# Side-chain replacements in a minibinder against a Pseudokineococcus DUF3515 protein

The target is a DUF3515 family protein from Pseudokineococcus, possibly a single domain of it.

Target sequence: MTGTAPRRRALVAATALLLLPGCGGSPVAAPAAPEAADPGCASVLVLVREVDELAGLPRVASTGQSTAAWASPDRSEQVVLRCGVDLPGPTTDACLSVDGVDWVASDAEASPPWTTYGRAPATQVAVTGDLTAADVLPGLGGAVEALEARRSCS

The site comprises a helical face (P39, C41, A42, S43, L45, V46 and R49), the preceding loop residues A36 and A37, and a loop from R59 to S66 that leads into strand residue T67.

The starting design is a helical minibinder of 93 residues: SLKKEALKIIKSSSGIDIDVEDDDISISDFKKYVLEYISYLVNKYDIFNASEYDDDLLELYKIVMNDDDDDEEKFLKKVLKIIEKLASFVSNN

A model of the two together, with the target as the first chain:
Amino acid sequence: MTGTAPRRRALVAATALLLLPGCGGSPVAAPAAPEAADPGCASVLVLVREVDELAGLPRVASTGQSTAAWASPDRSEQVVLRCGVDLPGPTTDACLSVDGVDWVASDAEASPPWTTYGRAPATQVAVTGDLTAADVLPGLGGAVEALEARRSCS
Amino acid sequence: SLKKEALKIIKSSSGIDIDVEDDDISISDFKKYVLEYISYLVNKYDIFNASEYDDDLLELYKIVMNDDDDDEEKFLKKVLKIIEKLASFVSNN
């Protein structure tokens, strides 16, 4: 019965230290886009750092300039944002309007990746897992609207 | 000059291609260099998990984007002070 209470308190304190938020995990690989250094990308990236959670996923570190990521702990679900991609042309397939922001999707079913339309520099959003445009794009409008729309899908 | 001093720090800490000896860099172009620097720093801080600088990055962005009519010298002093703080972290990592 030798001092069990002090050991239990010390163990609780050690357990509390183990609960420190230190799980940054590995950065998500996100290659920088060709125009990642465009000054307009600073506007997008500064504001997107305010988005701590997207589609139920926490924000995590990403590797490339002017990129951002949200991911599950095991990285099986990811959202990767890259500012400075090539501008989508007017002949691209599907256009979505989400809260006043136009995106070009990969097909008529709104498949990712999604790329902002009518704003320069363009921002591309890619997904790993079964996340939809409705899960993801509403959370990003505040950041991408920092760049003025010069065109719309119509 | 304060503008030149800030641009030297940006160039040395990030490698952004700036002709720091060009005395004709306008405030508009200076702001573009600062914005490019901000985009560089965001991912640097992500890699080093240094989110405690998020408020300073946001403040620098707001100062650069603000249409407030502070005189140029007051503006440059604010920007230089924040850039020195942000660059100090990058230099140590």

All structures are computed, and whether a replacement helps or harms binding is a prediction that no measurement has checked. Each variant is built on, and compared with, the best design so far, called the reference.

## Variant 1: D54->Q

Binder D54, in helix 3, has no assignable contacts because the starting design cannot be placed reliably on the target. With glutamine here, predicted affinity falls. The variant loses a negative charge, but its placement is also uncertain, so no contact explains the result.

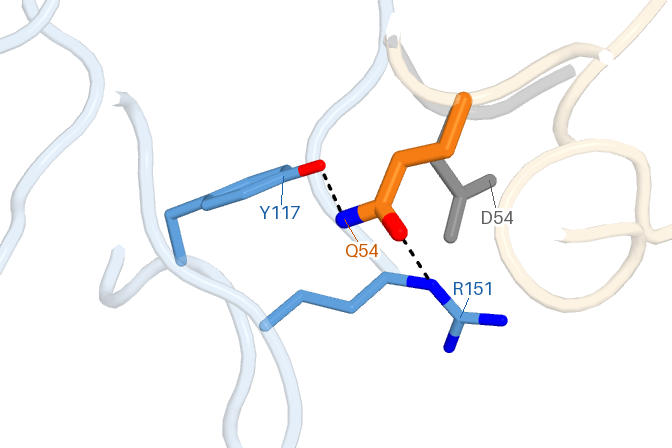
Overlay of D54->Q near target Y117 and R151, with the old side chain gray, the new one orange and target residues blue. Only one of the repeated predictions is pictured each time, with dashes for its possible hydrogen bonds; the description keeps to bonds found in a majority of the models.

## Variant 2: D46->E and L58->Q

These replacements lengthen an acid in binder helix 2 and make a hydrophobic position in helix 3 polar; neither old residue has a known partner. The variant scores below the reference. It has no dependable pose, and the two effects cannot be separated.

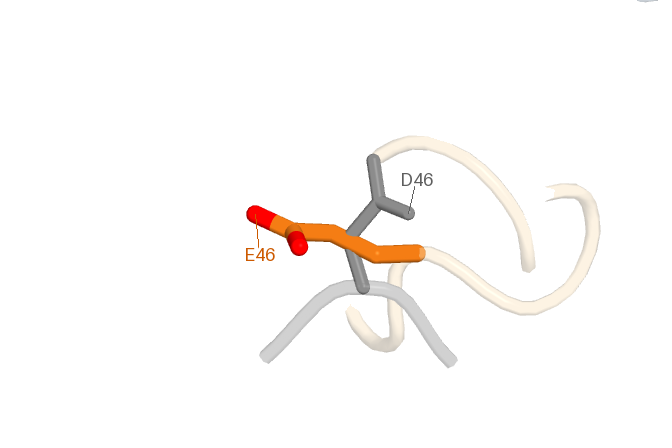
Overlay of D46->E, with no target residue near enough to draw.

## Variant 3: Y33->I

A branched aliphatic side chain replaces aromatic Y33 in binder helix 2, whose contacts are undefined. Predicted binding is weaker. Docking remains unresolved, leaving the cause open.

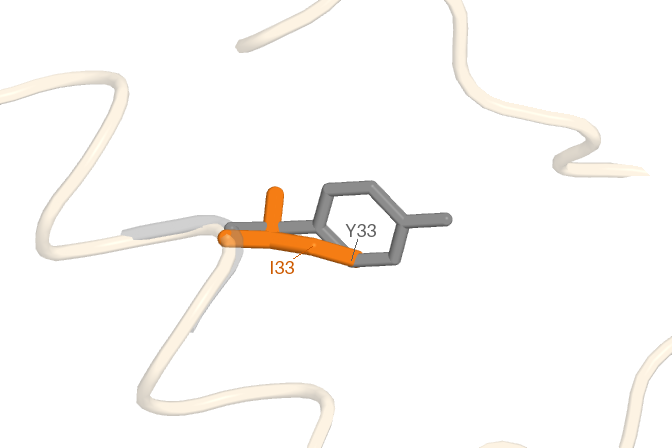
Overlay of Y33->I, with no target residue within drawing range.

## Variant 4: K32->E and A87->G

The charge at binder K32 in helix 2 is reversed, and A87 in helix 4 loses its methyl group. Neither has established contacts. The pair ranks worse, again without a reliable pose. Glycine may destabilize the helix, although the charge reversal could equally be responsible.

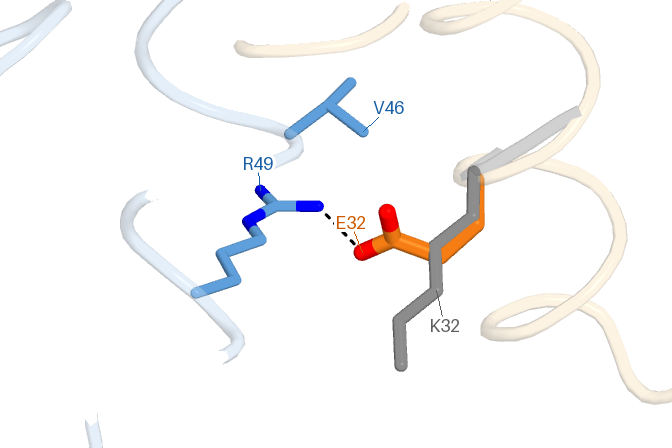
Overlay of K32->E near target V46 and R49.

## Variant 5: E36->K and D46->E

Two acids in binder helix 2, both without defined partners, change together: one becomes basic and the other longer. The modelled interaction gets weaker. No trustworthy interface emerges to show why.

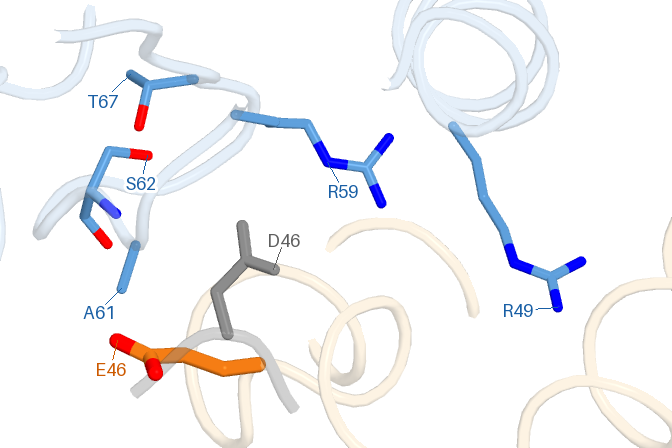
D46->E with target R49, R59, A61, S62 and T67.

## Variant 6: I38->A and Y61->F

Binder I38 in helix 2 loses hydrophobic bulk, and Y61 in helix 3 loses its hydroxyl. What they touch in the reference is unknown. Predicted affinity falls, and the position of the binder stays too uncertain to assign a cause.

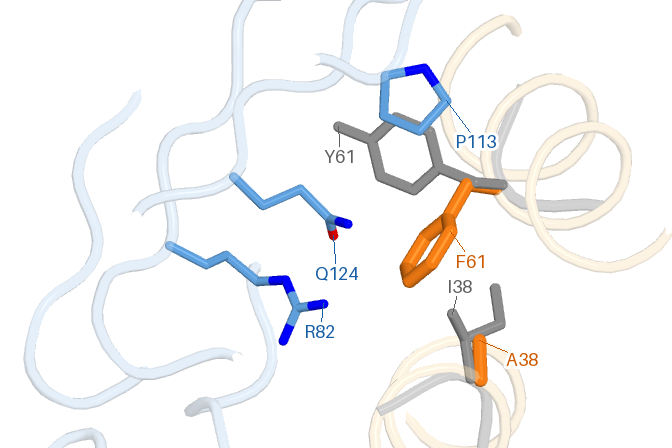
Overlay of Y61->F and I38->A near target R82, P113 and Q124.

## Variant 7: N43->Q

The amide side chain of binder N43 in helix 2, which has no assigned contacts, grows by one methylene. This variant scores below the reference and offers no settled pose to interpret. The starting design remains the reference.

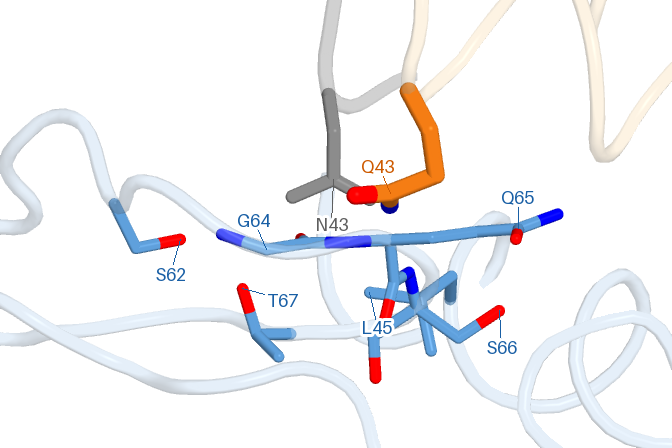
N43->Q with target L45, S62, G64, Q65, S66 and T67.

## Variant 8: E36->S

Binder E36 in helix 2, still without known partners, becomes a small, neutral serine. Predicted affinity rises sharply, and E36->S is carried forward.

The binder now adopts a defined pose. Its S36 hydroxyl hydrogen-bonds to the backbone of target A37, while its backbone bonds to target Q65. A short polar side chain probably lets helix 2 approach these loops more closely than a long charged one. That would also fit the result with lysine in variant 5, although a second replacement was present there.

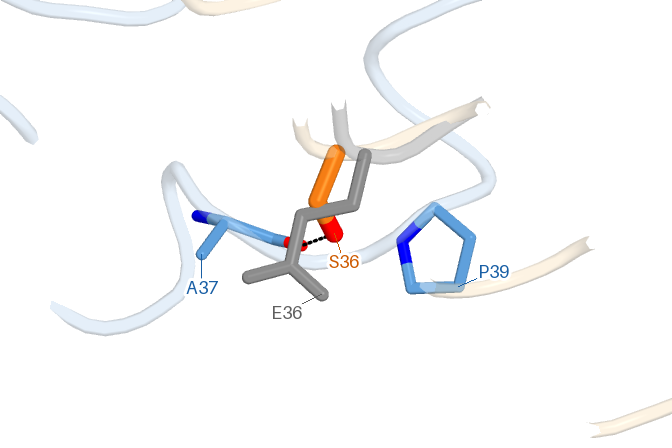
E36->S with target A37 and P39.

## Variant 9: D46->E and D54->Q

In the new reference, binder D46 forms salt bridges with target R49 and R59 and rests against A61. Binder D54 also pairs with target R49. After both replacements, predicted binding is much weaker, and the defined pose is lost.

Glutamine cannot form a salt bridge, and glutamate may hold its charge too far out. Either could upset the pairing with the target's arginines.

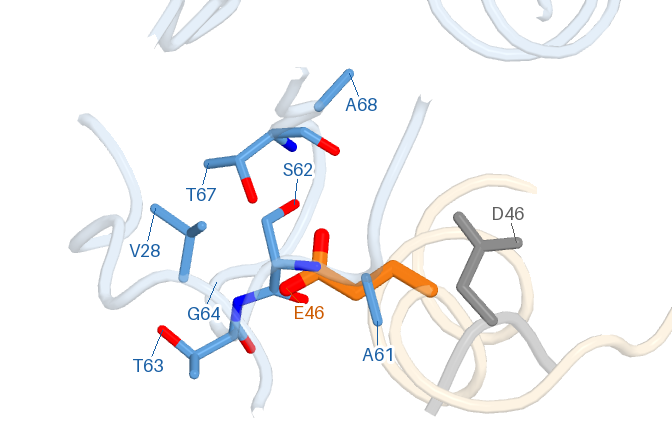
Overlay of D46->E near target V28, A61 to G64, T67 and A68.

## Variant 10: Y61->R

Binder Y61 lies against target S43 and V46 and hydrogen-bonds to that serine. With arginine in its place, the design ranks far worse and no longer docks reliably. A flexible cation probably cannot cover this helical patch as an aromatic ring does.

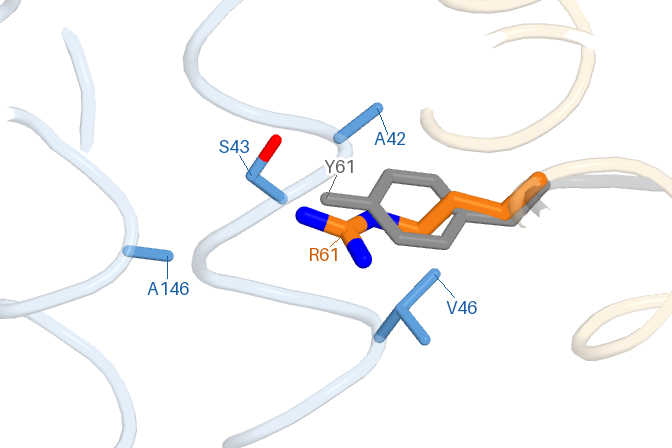
Overlay of Y61->R near target A42, S43, V46 and A146.

## Variant 11: S39->P and L57->M

Binder S39 in helix 2 touches target A42 and hydrogen-bonds to Q65 and S66, whereas binder L57 in helix 3 only grazes target R49. The modelled interaction gets much weaker, with no clear pose. Proline is the likelier cause, since it removes the hydroxyl and backbone NH and tends to distort helices, but it is not tested alone.

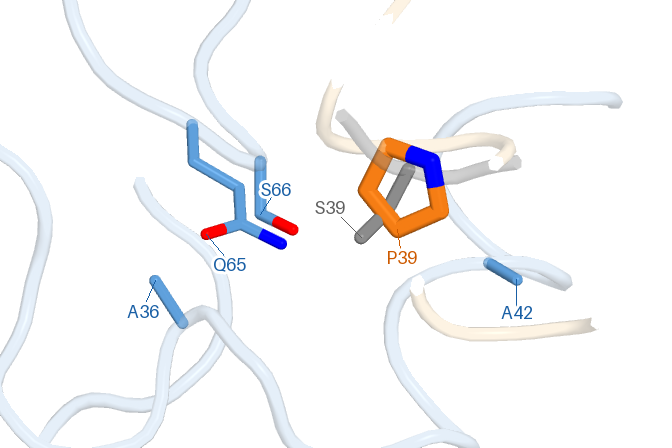
Overlay of S39->P near target A36, A42, Q65 and S66.

## Variant 12: L35->K and D54->W

Binder L35 in helix 2 covers target P39 and A42, and binder D54 pairs with target R49. Predicted affinity falls steeply, and placement becomes uncertain. Lysine brings charge to a nonpolar patch, while tryptophan exchanges a salt-bridging group for bulk; either may account for the loss.

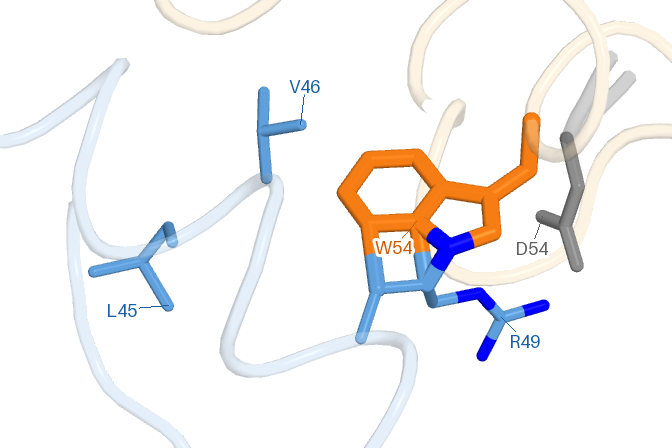
D54->W with target L45, V46 and R49.

## Variant 13: V42->S and N43->S

In helix 2, binder V42 contacts target L45 and bonds through its backbone to target R49. Binder N43 hydrogen-bonds to the backbones of target S62, G64, S66 and T67 and the side chains of S62 and T67, and lies against G64 and Q65. The variant scores far above the reference, and both serines are kept.

Binder S42 still touches target L45, but its backbone now bonds to target R59. Binder S43 makes a backbone-to-backbone hydrogen bond with target S62. Binder S39 gains a similar bond and packing with target S66, and binder S36 gains a bond to target Q65 while losing that to A37. Binder D46 loses its salt bridges.

Smaller side chains may let the helix settle closer to the target loop, outweighing the lost contacts. Neither replacement can be credited separately.

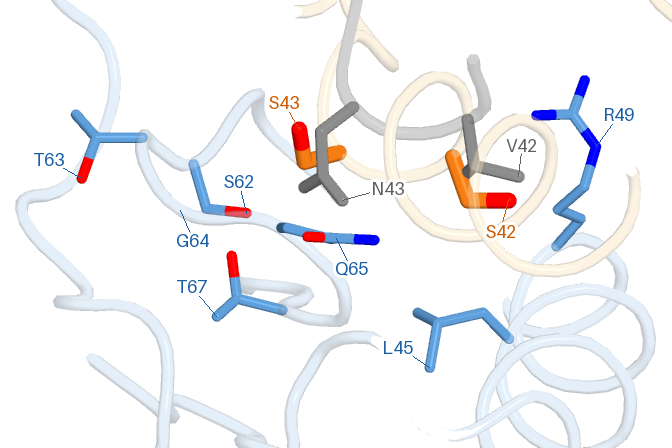
V42->S and N43->S with target L45, R49, S62 to Q65 and T67.

## Variant 14: L35->I and Y61->I

Binder L35 sits on target P39 and A42, while binder Y61 retains its packing on target S43 and V46 and its hydrogen bond. With isoleucine at both positions, predicted binding is far weaker and the pose is unresolved. Hydrophobicity alone seems insufficient: the shape of leucine, the ring and hydroxyl of tyrosine, or both may matter.

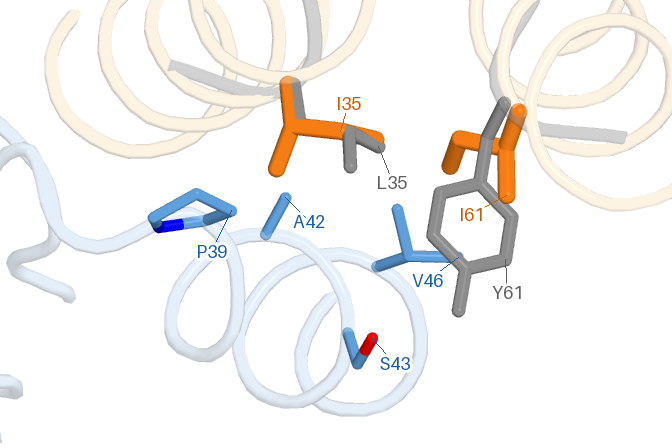
Overlay of L35->I and Y61->I near target P39, A42, S43 and V46.

## Variant 15: S12->A and Y45->L

Binder S12 in helix 1 makes no persistent target contact, and binder Y45 in helix 2 leans on target R59 and V60. The design ranks far better and becomes the reference.

Binder A12 also lacks a lasting contact, and binder L45 only brushes target R49. Binder S36 regains its bond to the target A37 backbone, and binder S39 shifts its packing from target A42 to C41. Binder S42 leaves target L45, and its backbone bond moves from target R59 to R49.

The new side chains' own contacts do not explain the gain. Alanine may stabilize helix 1, or removing the ring may let helix 2 reseat.

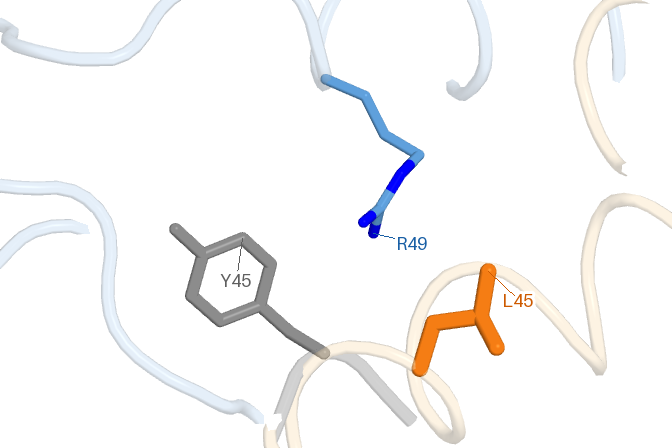
Overlay of Y45->L near target R49.

## Variant 16: D54->E and L58->F

In helix 3, binder D54 pairs with target R49, and binder L58 scarcely reaches target V46. Predicted affinity is essentially unchanged, so the reference stands.

Binder E54 bridges both target R49 and R59, and binder F58 packs against target V46. Binder S42 adds a hydrogen bond to target R49, and binder I47 meets target P27. The extra contacts bring no evident benefit, perhaps because accommodating the larger side chains has an offsetting cost.

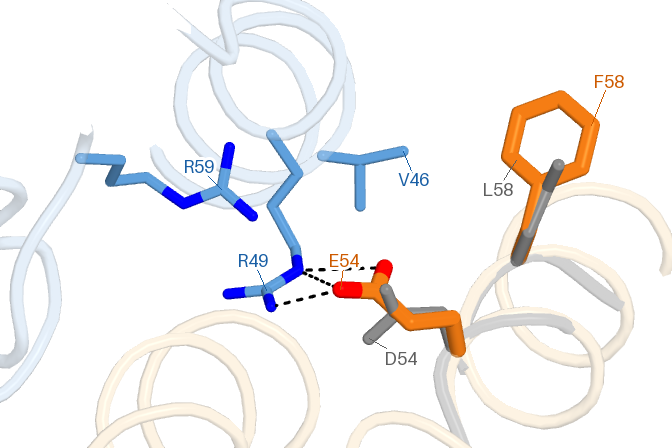
D54->E and L58->F with target V46, R49 and R59.

## The final design and what the target favors

The best design is variant 15, which carries S12->A, E36->S, V42->S, N43->S and Y45->L. It ranks far better than the start and has a confidently predicted interface.

Final sequence: SLKKEALKIIKASSGIDIDVEDDDISISDFKKYVLSYISYLSSKLDIFNASEYDDDLLELYKIVMNDDDDDEEKFLKKVLKIIEKLASFVSNN

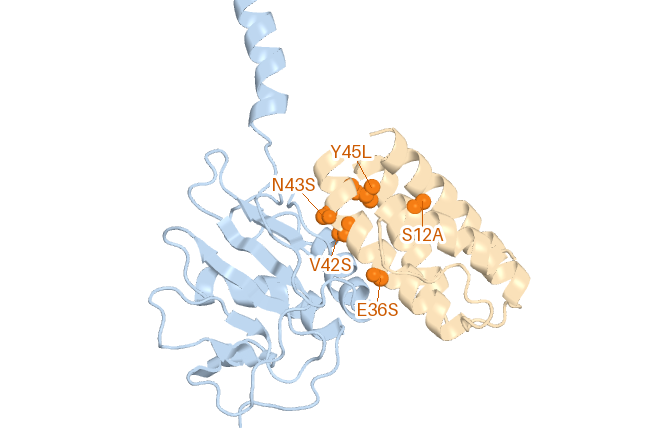
The final complex, with the target pale blue, the binder pale orange and side chains that differ from the start as orange spheres.

The predictions favor small polar side chains where binder helix 2 meets the target's loops. In the final model, binder S36 hydrogen-bonds to target A37 and Q65, binder S39 to target Q65 and S66, and binder S43 to the backbone of target G64. The backbone of binder S42 bonds to target R49. Only the serine at position 36 is shown to help on its own; the other retained replacements are favored as pairs.

Nonpolar packing surrounds these serines. Binder K32, L35 and I38 together cover target P39 and A42, while binder Y40 and I47 rest on target Q65 and S62, respectively. Tyrosine is favored at binder position 61, over target A42, S43 and V46. Acids at binder positions 46 and 54 complement target R49 and R59, and glutamate is tolerated at 54 alongside L58->F.

The predictions disfavor long charged residues at binder position 36, arginine at 61 and loss of the acid at 54. Paired replacements argue less firmly against proline at 39, lysine or isoleucine at 35, isoleucine at 61 and glutamate at 46. Overall, they appear to favor a close fit of helix 2 over larger side chains that merely add contacts.